The target is a Tnp1/En/Spm transposase from Mesangiospermae, possibly a single domain of the protein.

Target sequence: MGREVTISKLAFLQSRDKHVLQLEEQHTDMRSRIKHLESLVHKLIGHHESVNKNSKKKCNLLDFSGSGKIVAEGHWSSSDPVELVHFVPLGLNATRVWVDIPRVPNASLWMPTSELHCIEDAIGTTIAWPSDKVVML

Starting nanobody (VHH), numbered sequentially along the chain: QVKLEESGGGLVQAGRSLRLSCAASEHFSSFLLMGWFRQAPGKERESVAVINIIRSSTSYADSVKGRFTISRDNAKKTLYLQMNSLKPEDTAVYYCAAETLSPDSKTSWGQGTQVTVSS

Folding the sequences together gives this model.
Amino acid sequence: MGREVTISKLAFLQSRDKHVLQLEEQHTDMRSRIKHLESLVHKLIGHHESVNKNSKKKCNLLDFSGSGKIVAEGHWSSSDPVELVHFVPLGLNATRVWVDIPRVPNASLWMPTSELHCIEDAIGTTIAWPSDKVVML
Amino acid sequence: QVKLEESGGGLVQAGRSLRLSCAASEHFSSFLLMGWFRQAPGKERESVAVINIIRSSTSYADSVKGRFTISRDNAKKTLYLQMNSLKPEDTAVYYCAAETLSPDSKTSWGQGTQVTVSS
């Protein structure tokens, strides 16, 4: 058996071992994500039941440009000016709201980040909104 | 309570590299945003790099673009900051931060790790 055949076999085995290791790492990561998603789904079911019991905090978000258009439906969360939203203090005249349903998905956020810039980006998260553009239901 | 612990800081010559680590007590799917901030003596804390966990999108301060890279390992619950081509101006205490994904959103901070870049 020649040296080139032996080197070719070693290269093949090393490549296979690398692929197996890569697949094992991916599998471990996916299992962790699935387990955490299952836990999150359980928490969301409980959150949904809690929100239904306390639906007094339901609100509409109006376009901050003054058009009067409803851009999203959500839930009031806080008006405490020292609480952080996306690492920035909420401040006075601002409300932290949880976004449930987009009405105008491409409407701009009032306080965008480079990662979050329209209503569609904010579904299922909290954002800061001008308090006079949050209409309680 | 979310706990964050930074490591990897130290003294390093200008032009060299460091990698910071931030170990989180919870899976990253509990968070909307994670990030690295820094505060130099006599200056206000500033954002360095932020990652949106859901979208996997990143953003960087202009002063570090092209030199710093934020990344994560979900299985290890660890956030990283790879800092290349370090400059004396990068000298600061670096903090890890996370914003929880919930209606009662909370921001958690680490204790910080010192990075000192000598000329």

All structures and outcomes below are computed by a structural model and remain unverified by experiment.

## Variant 1: L33→S

With L33→S in CDR1, the variant ranks far worse than the starting design. Binder L33 packs against H86 and F87 in a target loop, whereas with serine the model cannot place the nanobody reliably. Serine is small and polar, so it probably leaves these aromatic rings without the nonpolar surface they rest on. The starting design remains the incumbent, the best design so far.

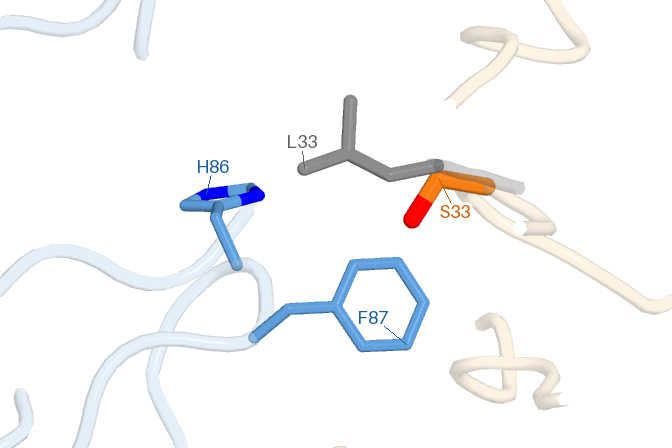
L33→S beside target H86 and F87, with the old side chain in gray, the new one in orange and target residues in blue. Throughout, dashed lines are the polar contacts of just the one model drawn; the text counts only contacts that most of the models share.

## Variant 2: S29→H

S29→H, also in CDR1, leaves predicted binding essentially unchanged. Binder S29 packs on H36 of a target helix and hydrogen-bonds to it, while histidine only grazes target H36 and L40. The serine's hydrogen bond therefore seems to contribute little. The substitution is not kept.

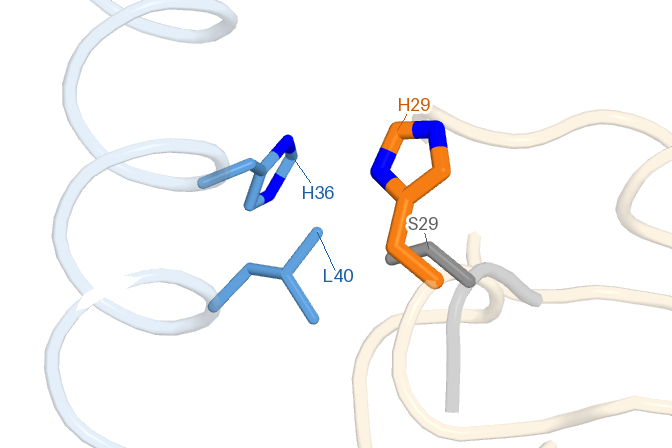
S29→H with target H36 and L40.

## Variant 3: R55→Y

The CDR2 substitution R55→Y is disfavored by the calculation. Binder R55 packs on target D121 and forms a salt bridge with it. Tyrosine, which is uncharged, lies against target E115 instead, and the pose shifts. Binder I54 and L101 now meet target H42, and binder S57 hydrogen-bonds to E115. Meanwhile, binder H27 and S29 lose contacts with target H36, and binder E99 stops packing on target H86.

With so much rearranged, the decline cannot be assigned to the salt bridge alone. The incumbent keeps R55.

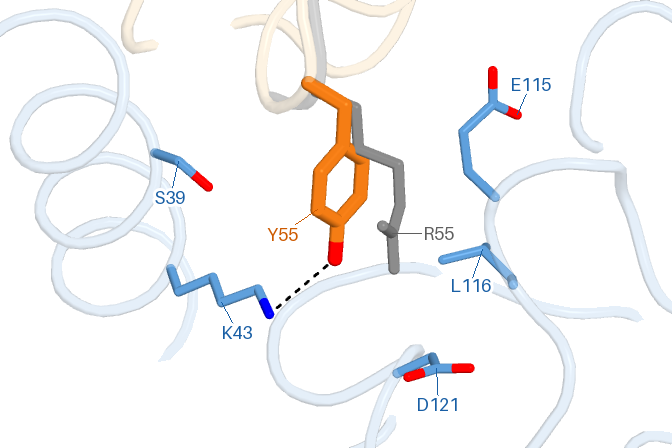
R55→Y with target S39, K43, E115, L116 and D121, the old binder laid onto the new pose.

## Variant 4: H27→N

The variant carrying H27→N in CDR1 ranks level with the incumbent. Binder H27 packs against target H36, but the smaller asparagine finds no stable partner, and the hydrogen bond from binder S29 to H36 also disappears. That both can go at no evident cost suggests that this edge of the interface bears little load. The incumbent is unchanged.

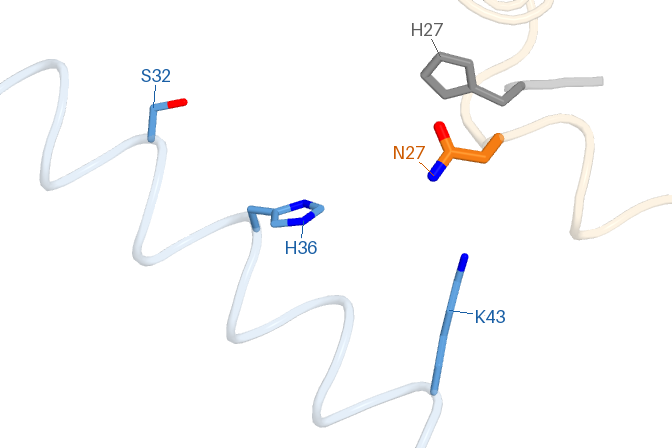
H27→N with target S32, H36 and K43.

## Variant 5: H27→Q

H27→Q is neither favored nor disfavored. Glutamine reaches farther than asparagine, yet it also fails to replace the histidine's contact with target H36. The pose shifts, removing the hydrogen bond from binder S29 to H36 and the packing of binder R55 and P103 on target D121 and H47, respectively. Position 27 appears not to need an aromatic ring, but neither amide offers an advantage, and H27 stays.

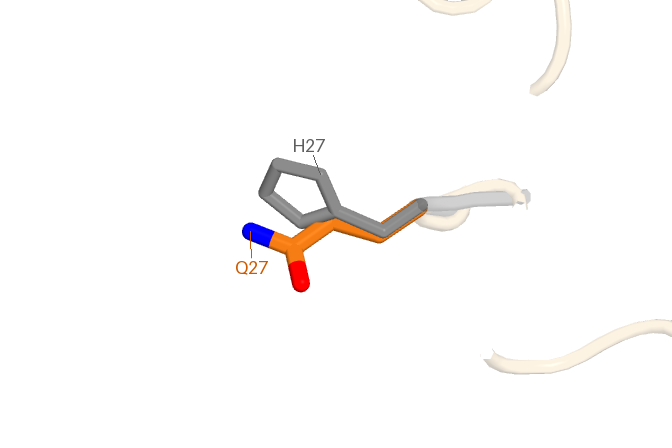
H27→Q with the old binder laid onto the new pose and no target residue near enough to be drawn.

## Variant 6: E99→L

Predicted binding is sharply reduced by E99→L in CDR3. Binder E99 packs on target H86 and F87 and hydrogen-bonds to the backbone of H86. With leucine, no dependable arrangement of the complex emerges. Leucine could supply nonpolar contact but has no side-chain hydrogen-bond acceptor, so the likely explanation is that this loop needs a polar anchor as well as packing. E99 is retained.

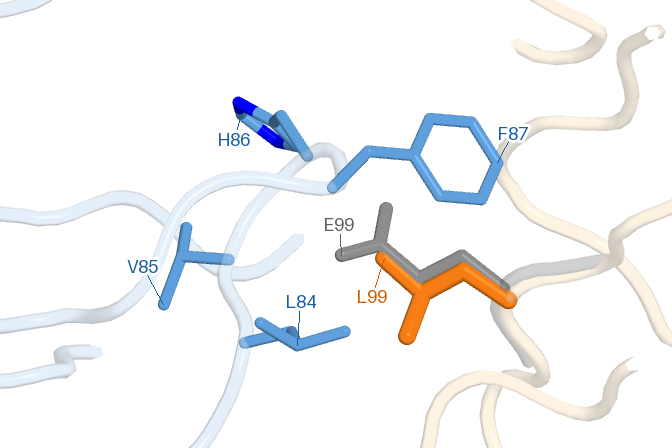
E99→L with target L84, V85, H86 and F87, the variant laid onto the earlier design's pose.

## Variant 7: L32→E

L32→E in CDR1 makes no appreciable difference to the ranking. Binder L32 packs on T125 in a target strand, and glutamate hydrogen-bonds to the same residue. Threonine has both a methyl and a hydroxyl group, which may be why either partner serves.

Elsewhere, binder N52 and S57 gain hydrogen bonds to target E115, and binder E99 gains one to the backbone of target F87. Binder S29 loses its bond to target H36, and binder R55 loses both its packing and its salt bridge with target D121. These gains and losses may offset each other, and the substitution is not adopted.

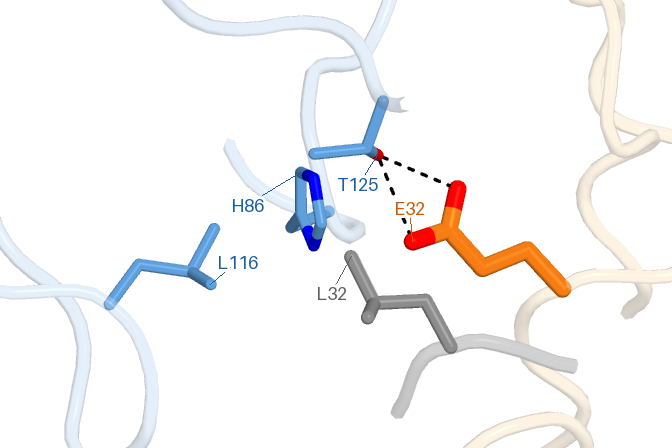
L32→E with target H86, L116 and T125.

## Variant 8: S29→G

With S29→G, the design scores about the same as the incumbent. Glycine has no side chain to hydrogen-bond with target H36, and it only brushes H36, L40 and K43 on the helix. Since serine, histidine and glycine give similar results, side-chain size seems to matter little here. Serine remains in place.

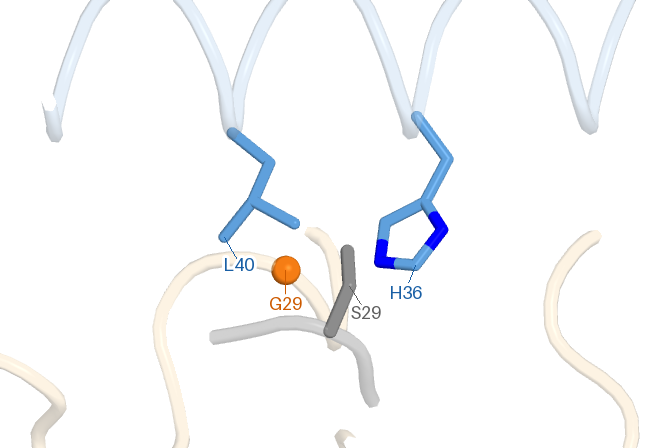
S29→G with target H36 and L40.

## Variant 9: V50→I

V50→I in CDR2 has no clear effect on predicted binding. Binder V50 packs on target F87, and isoleucine does the same. Both are branched, nonpolar residues suited to a phenyl ring, and the extra carbon is apparently accommodated without adding useful contact. The incumbent keeps valine.

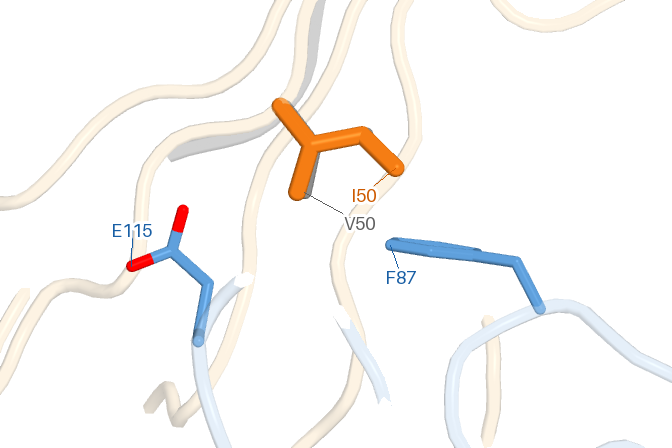
V50→I with target F87 and E115.

## Variant 10: N52→S

The N52→S variant, altered in CDR2, scores below the incumbent. Binder N52 packs against E115 in a target loop, which the shorter serine scarcely reaches. Binder S57 gains a hydrogen bond to E115 and binder E99 gains one to the backbone of target F87, while binder R55 gives up its packing and salt bridge with target D121.

Those secondary changes also accompany L32→E, where they carry no net penalty. The weakened contact at position 52 is thus the more plausible cause, and asparagine is retained.

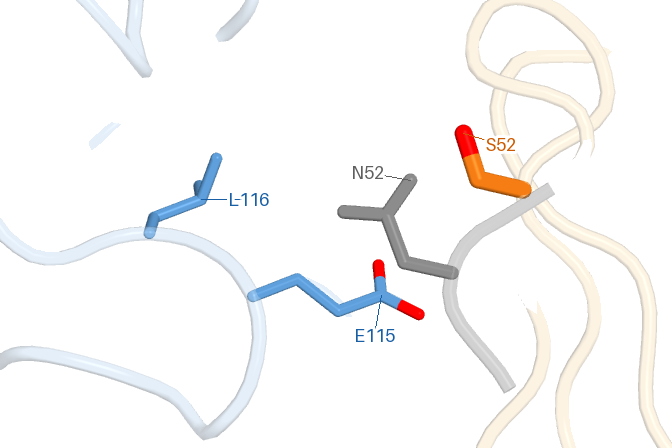
N52→S with target E115 and L116.

## Variant 11: S105→R

S105→R in CDR3 is strongly disfavored. Binder S105 sits against the target's strands, packing on T126 and forming a backbone hydrogen bond to R96. The arginine variant has no well-defined placement on the target. A long, positively charged side chain may crowd this site and be repelled by target R96, although the two effects cannot be separated here. The incumbent stands.

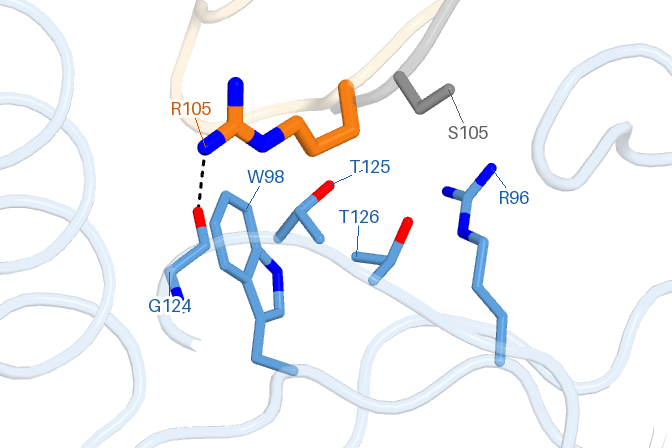
S105→R with target R96, W98, G124, T125 and T126.

## Variant 12: S105→P

With S105→P, the design ranks better than the incumbent. Proline gives up the serine's backbone hydrogen bond to target R96, but it packs on both R96 and T126. The neighboring binder D104 now forms a salt bridge with R96, although this also brings it near the like charge of target E83. Binder E99 adds a hydrogen bond to target H86.

Proline is compact and restricts backbone rotation, so it may hold CDR3 in a shape that fits this surface. The variant becomes the incumbent.

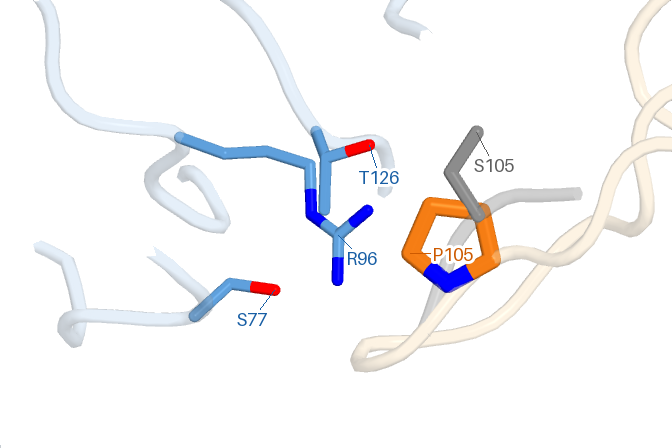
S105→P with target S77, R96 and T126.

## Variant 13: P105→A

P105→A, made on the new incumbent, reduces predicted binding. Alanine still packs on target T126 but no longer on R96. The hydrogen bonds from binder S59 to target S114 and from binder E99 to target H86 are lost, and binder D104 is no longer close to target E83.

Relief of that like-charge pairing evidently does not make up for the losses. Small size alone seems insufficient at position 105, and the proline ring probably contributes through packing, rigidity or both. P105 is carried forward.

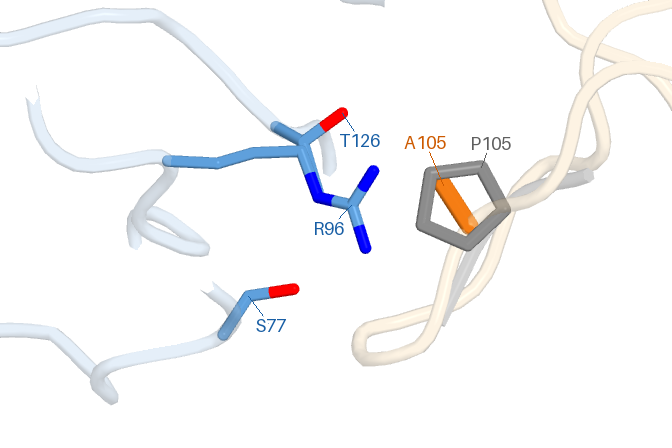
P105→A with target S77, R96 and T126.

## Variant 14: P103→K

The calculation favors P103→K in CDR3. Lysine preserves the proline's backbone hydrogen bond to target S77 and its packing on target W98, both strand residues. In CDR2, packing on target E115 passes from binder N52 to S57.

These nearly identical contacts do not explain the gain. Lysine can lay its hydrocarbon segment along a tryptophan ring, and its charge can interact favorably with an aromatic face, but such a contribution is conjecture here. The new incumbent carries P103→K + S105→P.

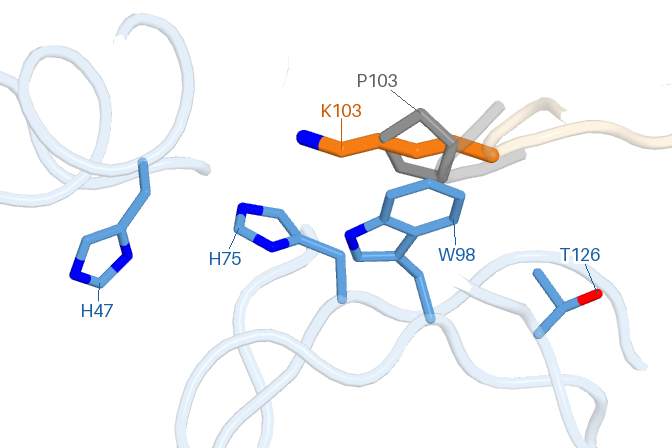
P103→K with target H47, H75, W98 and T126.

## Variant 15: L33→Y

L33→Y in CDR1 scores above the incumbent. Tyrosine maintains the leucine's packing on target H86 and F87 and adds a hydrogen bond to target E115. Binder N52 and S57 also gain hydrogen bonds to E115. Binder L32 no longer packs on target T125, and binder R55 loses its packing and salt bridge with target D121, so that ion pair appears dispensable in this setting.

Tyrosine probably suits the site because its ring covers the aromatic pair while its hydroxyl reaches the carboxylate. Serine also has a hydroxyl, but lacks the bulk and reach for either role. The substitution is kept.

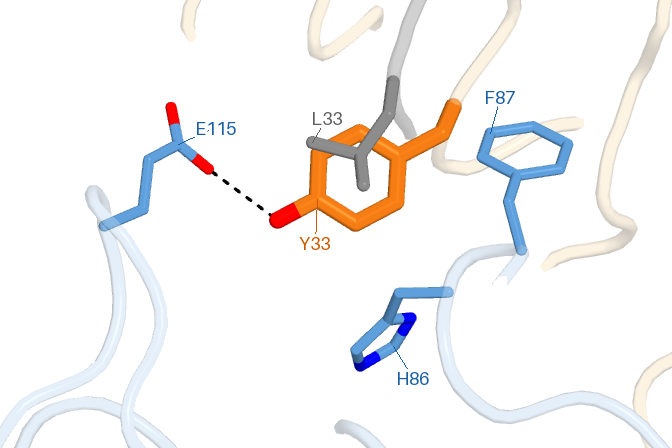
L33→Y with target H86, F87 and E115.

## Final design

The best design overall carries L33→Y + P103→K + S105→P. It ranks far better than the starting nanobody, and its interface is modelled with confidence.

Final sequence: QVKLEESGGGLVQAGRSLRLSCAASEHFSSFLYMGWFRQAPGKERESVAVINIIRSSTSYADSVKGRFTISRDNAKKTLYLQMNSLKPEDTAVYYCAAETLSKDPKTSWGQGTQVTVSS

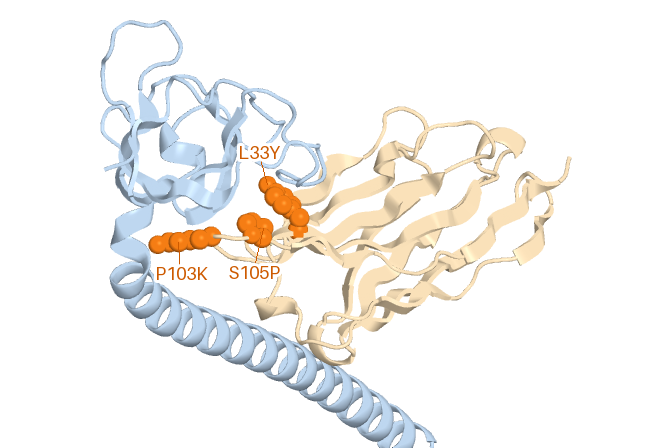
The whole final complex, with the target in pale blue, the binder in pale orange and side chains that differ from the start as orange spheres.

## What the predictions favor

The predicted interface centers on target H86 and F87. The calculation favors a large side chain at binder position 33, with tyrosine the best of those tried, and a glutamate at 99 that hydrogen-bonds to H86. Binder F37, A97 and T107 also pack on F87, although none is varied here. Next to this patch, target E115 is best served by hydrogen-bond donors that can reach it, namely binder Y33, N52 and S57.

On the target's strands, the predictions favor proline at binder 105, against R96 and T126, with binder D104 paired to R96. Lysine is preferred to proline at binder 103, where it lies against target H47, H75 and W98 in the final model.

Binder positions 27, 29, 32 and 50 tolerate the substitutions tried, without benefit. The changes to avoid most are a small polar residue at 33, a nonpolar replacement for E99 and a bulky positive residue at 105. Shortening N52 to serine, replacing R55 with tyrosine and exchanging P105 for alanine are also disfavored, though less severely.